The starting design was a 91-residue minibinder, modelled with its second and third helices lying against an ankyrin repeat protein from Vibrio. Every structure and binding effect described here is a prediction, and nothing was measured.

Target sequence: MNAVGPRNGYTPLHDAVWGNNLPALKILVAHGGDITIEGLDGNTPLEKAIDENKSDIVAYLKSIEK

Starting design: SSKEAEELLKKLEALKPMLERMIKAFSEEIKKDPKNPPPETVSKNAIAKAAHMLVQDAISHLKKAPDDEEVLPRAANVYDNVAFHAAKIAS

In silico complex, binder last:
């Protein structure tokens, strides 16, 4: 869940944001995904969700960030 | 390049049936002991299902915008992450 891609440093959580895939994101978080990991651009999954205007994902990640 | 996008698309498409076979195998293991299924198998099944979704999403992005300069490296990242976890899940 927390492996990072060599091109951008993105985790599977970042990939789920890109796909606008809230069900996949929830599964990954439930099974050990770390929402605090930054890609090479310095962005967490939440920050990517905000940048990409994925409102449902933004709401979900804010609800669990603590 | 267009050539890189085509090769990556083939690699992503090949992951789908592999993940589907893993999901089927894990589901059958869960059915063997439905009252107390092995927690690792339940987790591996869930992760394989999520990976299957990510692969499908990446394929969709590649087909819609194969020339977008951000799509190729992001789809390649999906492939790398899923291939790593699929190997780990299968072990």

On the binder's helix 2, A50, M53 and L54 covered a largely nonpolar target patch that included P12, A24, I27 and L28, while D57 hydrogen-bonded to target N21. Binder H61, V71, R74, A75 and V78 surrounded the target's W18. Further along helix 3, N77 and N81 hydrogen-bonded to the backbone of the target's N-terminal loop.

## Variant 1: positions 71 and 77

With V71->A and N77->T, the design performed about as well as the start in silico, and neither edit was kept. Alanine only grazed target W18. Threonine gave up the backbone hydrogen bonds to target G5 and Y10 but found one to N8, which may have compensated.

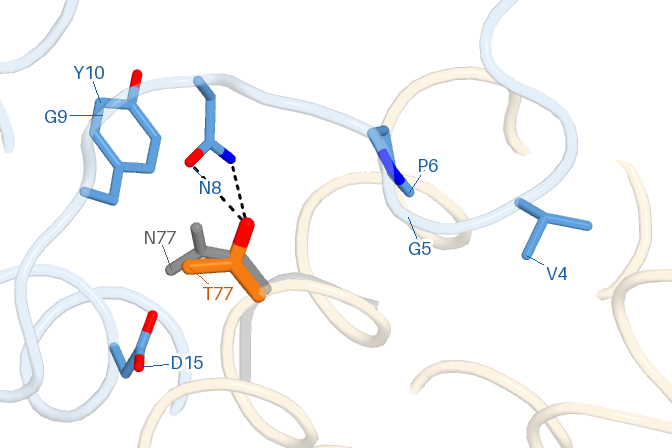
N77->T near target G5, N8 and Y10, with the old side chain gray, the new one orange and target residues blue. Here and below, any dashes link polar atoms that lie close in one sampled model; some don't hold up in repeat predictions, and the text doesn't count them.

## Variant 2: positions 47 and 71

The pair I47->A and V71->D underperformed the start in silico. Isoleucine had rested on target M1 and H31, whereas alanine hardly reached M1. Aspartate still met target W18, but placed a charge against its ring. Either could have cost something, as could the lost bond from binder N81 to the target's Y10 backbone.

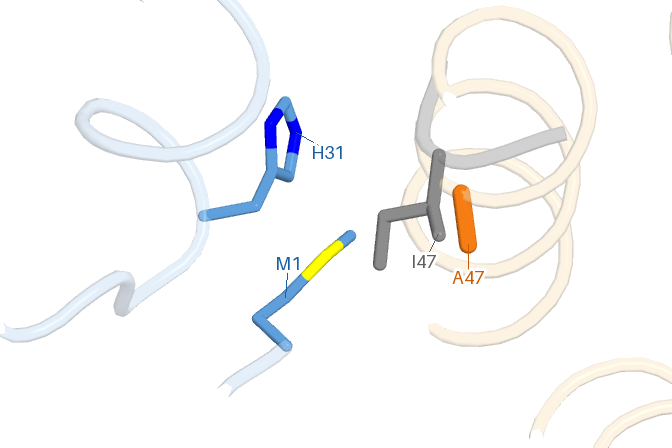
I47->A beside target M1 and H31.

## Variant 3: positions 73 and 78

P73->Q with V78->R underperformed the start by a wide margin in silico. Position 73 stayed peripheral. Arginine formed a salt bridge with target D15 but lost valine's contact with W18, and binder N77 and N81 both let go of the target's Y10 backbone. The long side chain probably disturbed more than its salt bridge repaid.

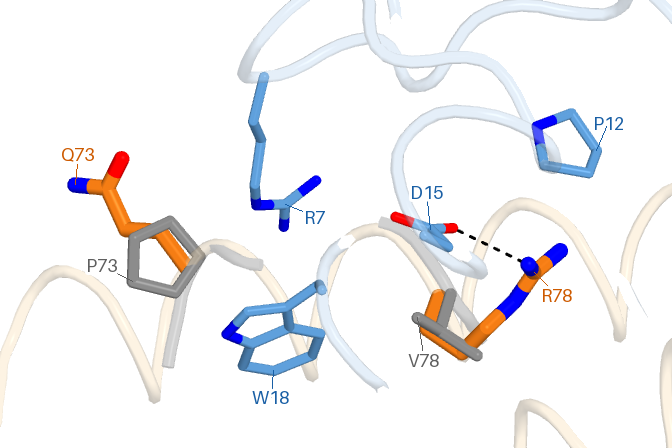
V78->R and P73->Q with target R7, D15 and W18.

## Variant 4: positions 4 and 74

E4->R and R74->Q left computed performance essentially unchanged, so the start stayed in place. Binder position 4 made no lasting target contact either way. R74 had formed a salt bridge with target E52 while sitting near the like-charged K48. Glutamine replaced both with hydrogen bonds to target W18 and K48, apparently an even trade.

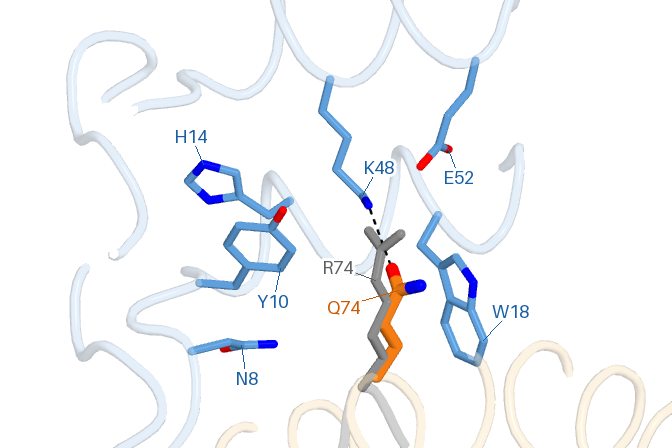
R74->Q among target W18, K48 and E52.

## Variant 5: positions 50 and 72

A variant carrying A50->Y and L72->Q heavily underperformed the start in silico. Position 72 stayed clear of the target. Tyrosine kept alanine's partners, target A24, I27 and L28, and added M1 and P12, but binder S43 and I47 came away from target H31. The ring may have propped that end of helix 2 off the surface.

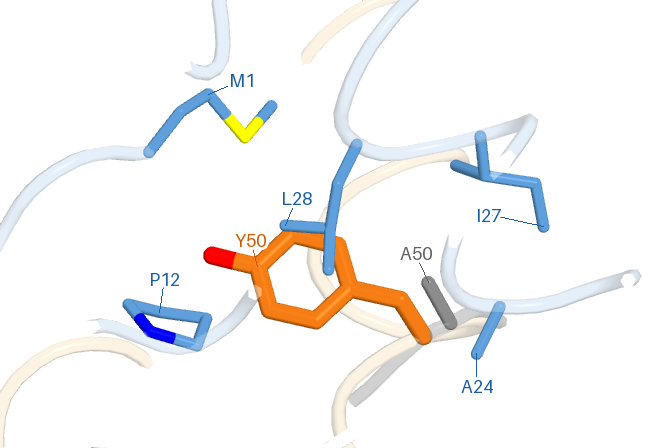
A50->Y against target M1, P12, A24, I27 and L28.

## Variant 6: positions 51 and 73

A51->F and P73->L together outperformed the start in silico, giving a new best design so far. A51 had made no consistent contact, whereas phenylalanine reached target M1, P12 and L28. Leucine settled against target R7, which proline had only brushed, and removing a proline may also have steadied helix 3. Either edit could explain the gain.

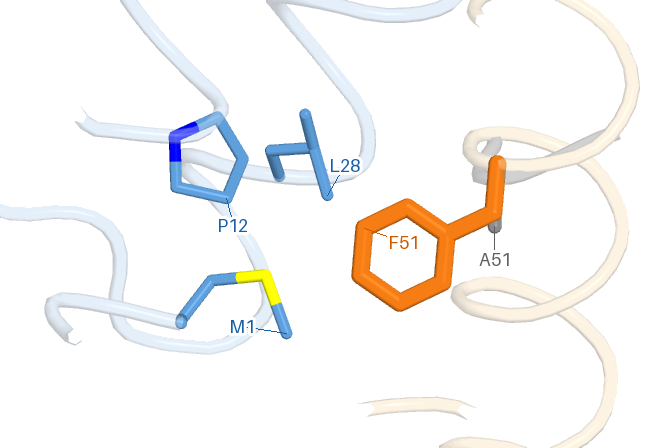
A51->F with target M1, P12 and L28.

## Variant 7: positions 50 and 81

Adding A50->I and N81->H gave a variant that badly underperformed the best design so far in silico. Isoleucine lost target A24, and neighbouring binder F51 lost L28. Histidine retained asparagine's hydrogen bonds to target Y10 and D15 but switched its other backbone partner from G5 to A3. Both replacements were bulkier, so crowding at either site is plausible.

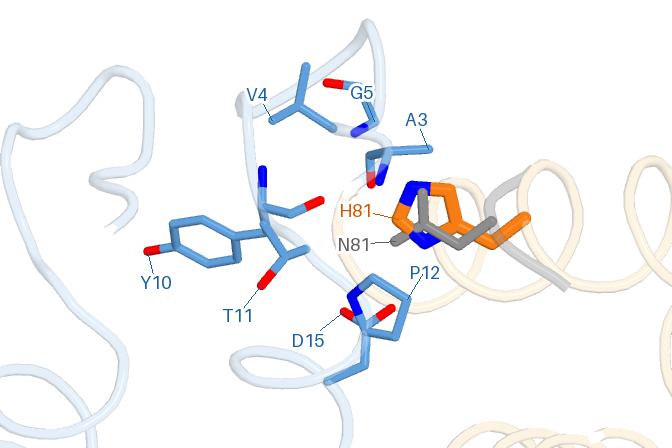
N81->H near target A3, G5, Y10 and D15.

## Variant 8: positions 43 and 51

S43->K and F51->L outperformed the best design so far in silico and were carried forward with L73. Lysine lay against target H31, where serine had made a hydrogen bond. Leucine held none of phenylalanine's contacts with target M1, P12 and L28. The contacts don't explain this gain, though it suggests that an aromatic ring at 51 was dispensable.

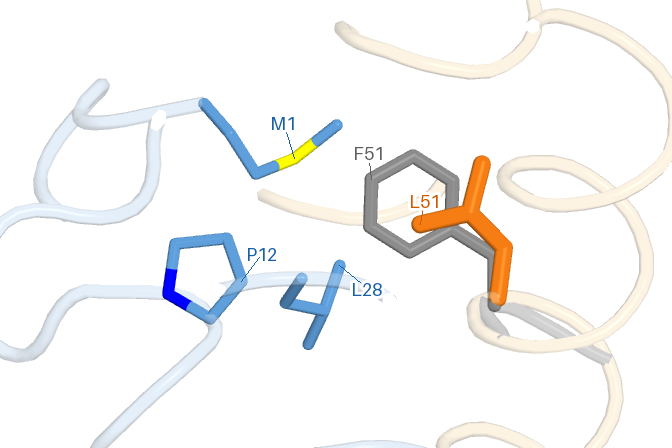
F51->L near target M1, P12 and L28.

## Variant 9: positions 50 and 57

In silico, A50->L with D57->N underperformed the best design so far by a large margin. Leucine touched the same target residues as alanine, but asparagine lost aspartate's hydrogen bond to target N21. Binder M53 also slipped off target N21 and P23, and I47 off H31, suggesting that helix 2 sat less snugly.

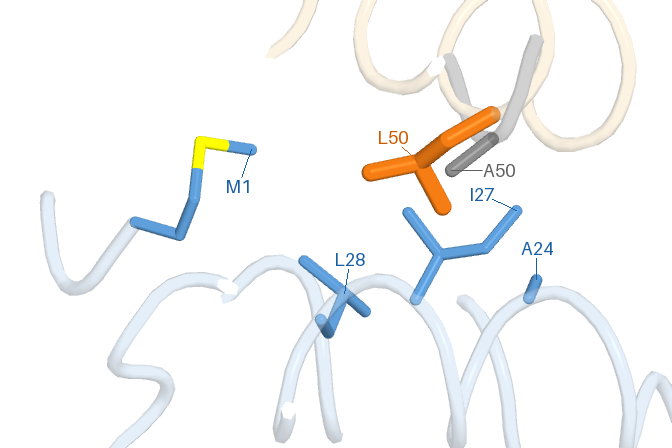
A50->L facing target A24, I27 and L28.

## Variant 10: positions 53 and 73

The combination of M53->Q and L73->F underperformed the best design so far in silico. Glutamine gained a hydrogen bond to target N21 but lost methionine's contact with P23. Phenylalanine leaned on target R7, as leucine had. A polar amide may suit the P23 and A24 surface less well than methionine, although the edits weren't tested separately.

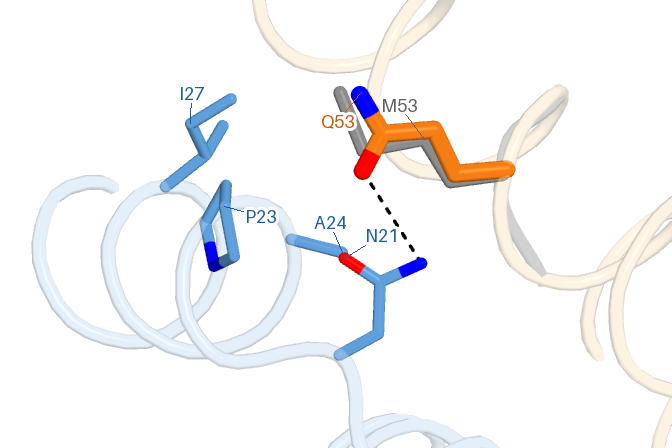
M53->Q beside target N21, P23 and A24.

## Variant 11: positions 73 and 80

L73->Q and D80->M roughly matched the best design so far in silico and were not adopted. Glutamine preserved the contact with target R7, while methionine only skimmed target P6, which aspartate had rested on. Both positions seemed tolerant, and position 73 evidently did not need to be hydrophobic.

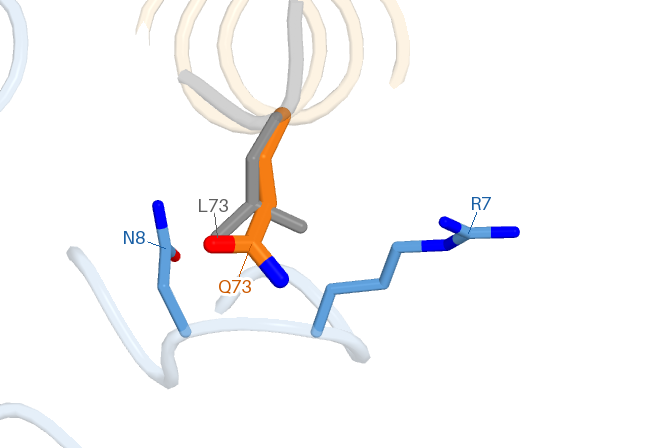
L73->Q next to target R7 and N8.

## Variant 12: positions 47 and 75

With I47->V and A75->R, the design strongly underperformed the best design so far in silico. Valine kept isoleucine's contacts with target M1 and H31. Arginine, like alanine, touched target W18, but binder H61 lost both its packing and its backbone hydrogen bond there. The likelier cause was a large side chain crowding the residues around that tryptophan.

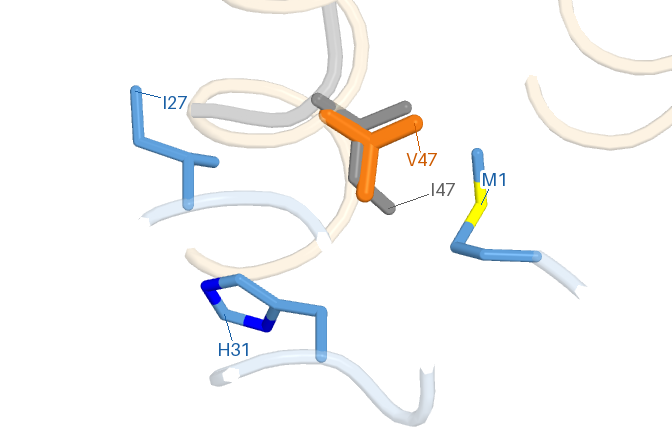
I47->V with target M1 and H31.

## Variant 13: positions 71 and 81

V71->I plus N81->K underperformed the best design so far in silico. Isoleucine stayed on target W18, though binder A75 lost touch with it. Lysine made a salt bridge with target D15 but dropped the bond to the G5 backbone, and binder N77 lost its hold on target N8 and Y10. Asparagine's compact amide probably fitted this loop better.

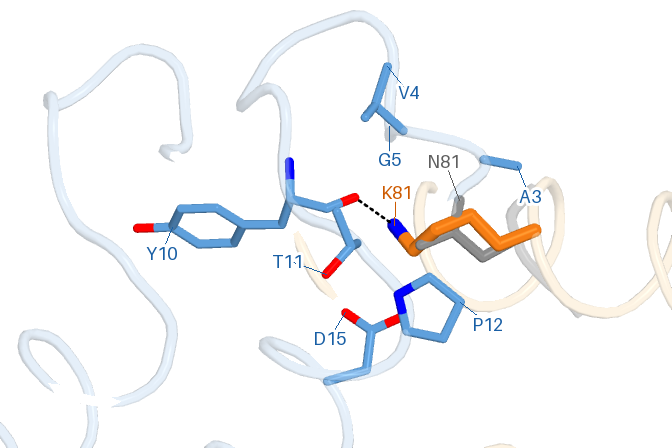
N81->K among target G5, Y10 and D15.

## Variant 14: positions 57 and 58

The neighbouring edits D57->I and A58->L sharply underperformed the best design so far in silico. Isoleucine still covered target G19 and N21 but could not hydrogen-bond to N21. Leucine pressed on target W18, which alanine had scarcely reached, while binder A75 lost W18 and L54 lost target P12. The missing bond and the added bulk may both have hurt.

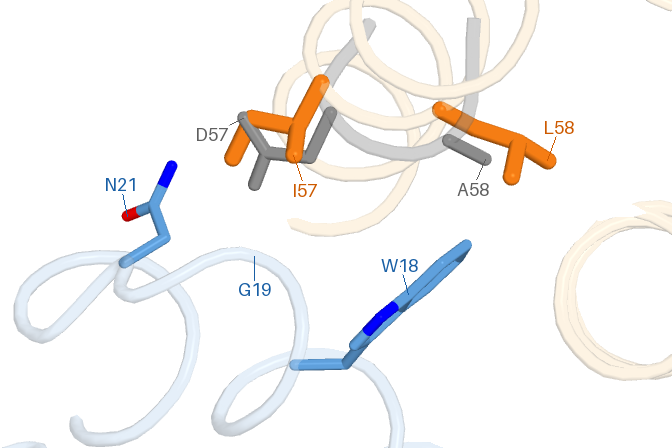
D57->I and A58->L beside target W18, G19 and N21.

## Variant 15: positions 50 and 76

Pairing A50->L with A76->R produced a variant that greatly underperformed the best design so far in silico. Leucine lost target A24, while binder I47 and L54 lost target H31 and P12, respectively, again suggesting too little room at 50. Arginine kept alanine's contact with target R7 but brought like charges together, another possible penalty.

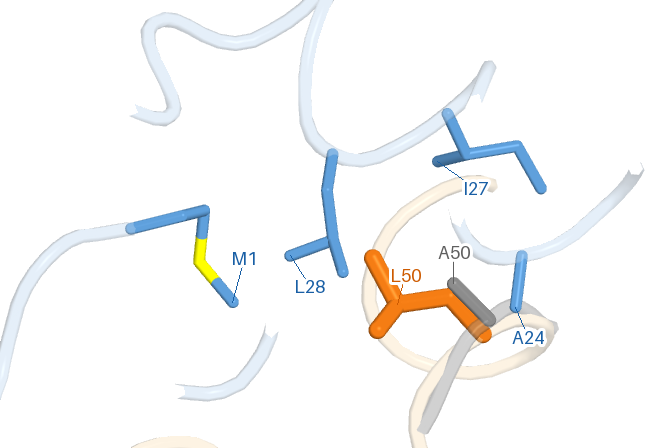
A50->L near target A24, I27 and L28.

## Variant 16: positions 50 and 74

A50->R with R74->G drastically underperformed the best design so far in silico. The complex could not be modelled with confidence, so the new contacts are unknown. Arginine presumably fitted poorly on the nonpolar patch alanine had covered. Glycine removed the side chain that had met target W18 and E52, and may have loosened helix 3.

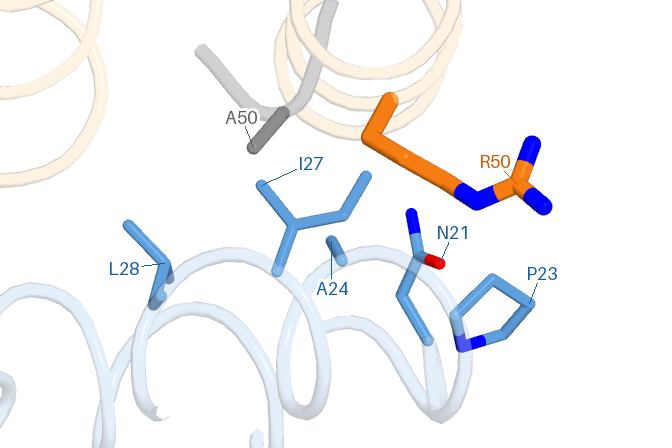
A50->R with target A24, I27 and L28.

## What the predictions favor

The best design overall was variant 8, which differed from the start by S43->K, A51->L and P73->L. It outperformed the start in silico, and its interface was modelled with confidence.

Final design: SSKEAEELLKKLEALKPMLERMIKAFSEEIKKDPKNPPPETVKKNAIAKALHMLVQDAISHLKKAPDDEEVLLRAANVYDNVAFHAAKIAS

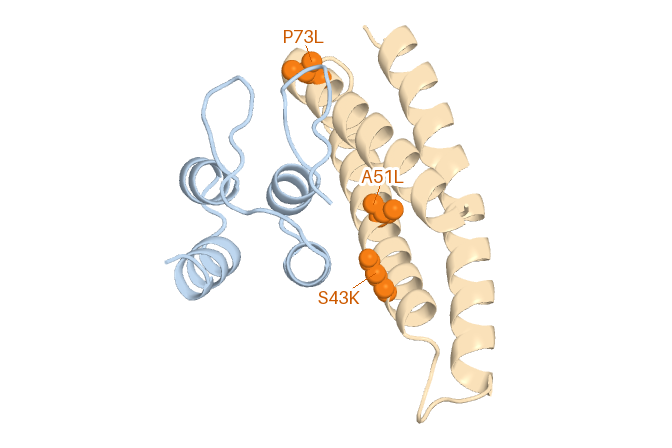
The final complex, with the target pale blue, the binder pale orange and the side chains that differ from the start as orange spheres.

Because edits came in pairs, preferences at single positions are inferences. On helix 2, the predictions favor alanine at 50, facing target A24, I27 and L28: every variant with a larger residue there did far worse. They favor nonpolar I47, M53 and L54 around it, and aspartate at 57 to hydrogen-bond with target N21.

Around target W18, they favor small residues at binder positions 58 and 75 and valine at 78, with H61 bonding to the target backbone. Asparagine at 81 suits target D15 and the nearby loop. Binder positions 43, 51 and 73 were where the gains arose, while 71, 74, 77 and 80 each accepted a substitution with little change.

The main things to avoid are bulk at close-fitting positions and, probably, a positive charge at 76 beside target R7. Even new salt bridges to target D15 came with worse predictions, in variants that also lost hydrogen bonds to the loop's backbone.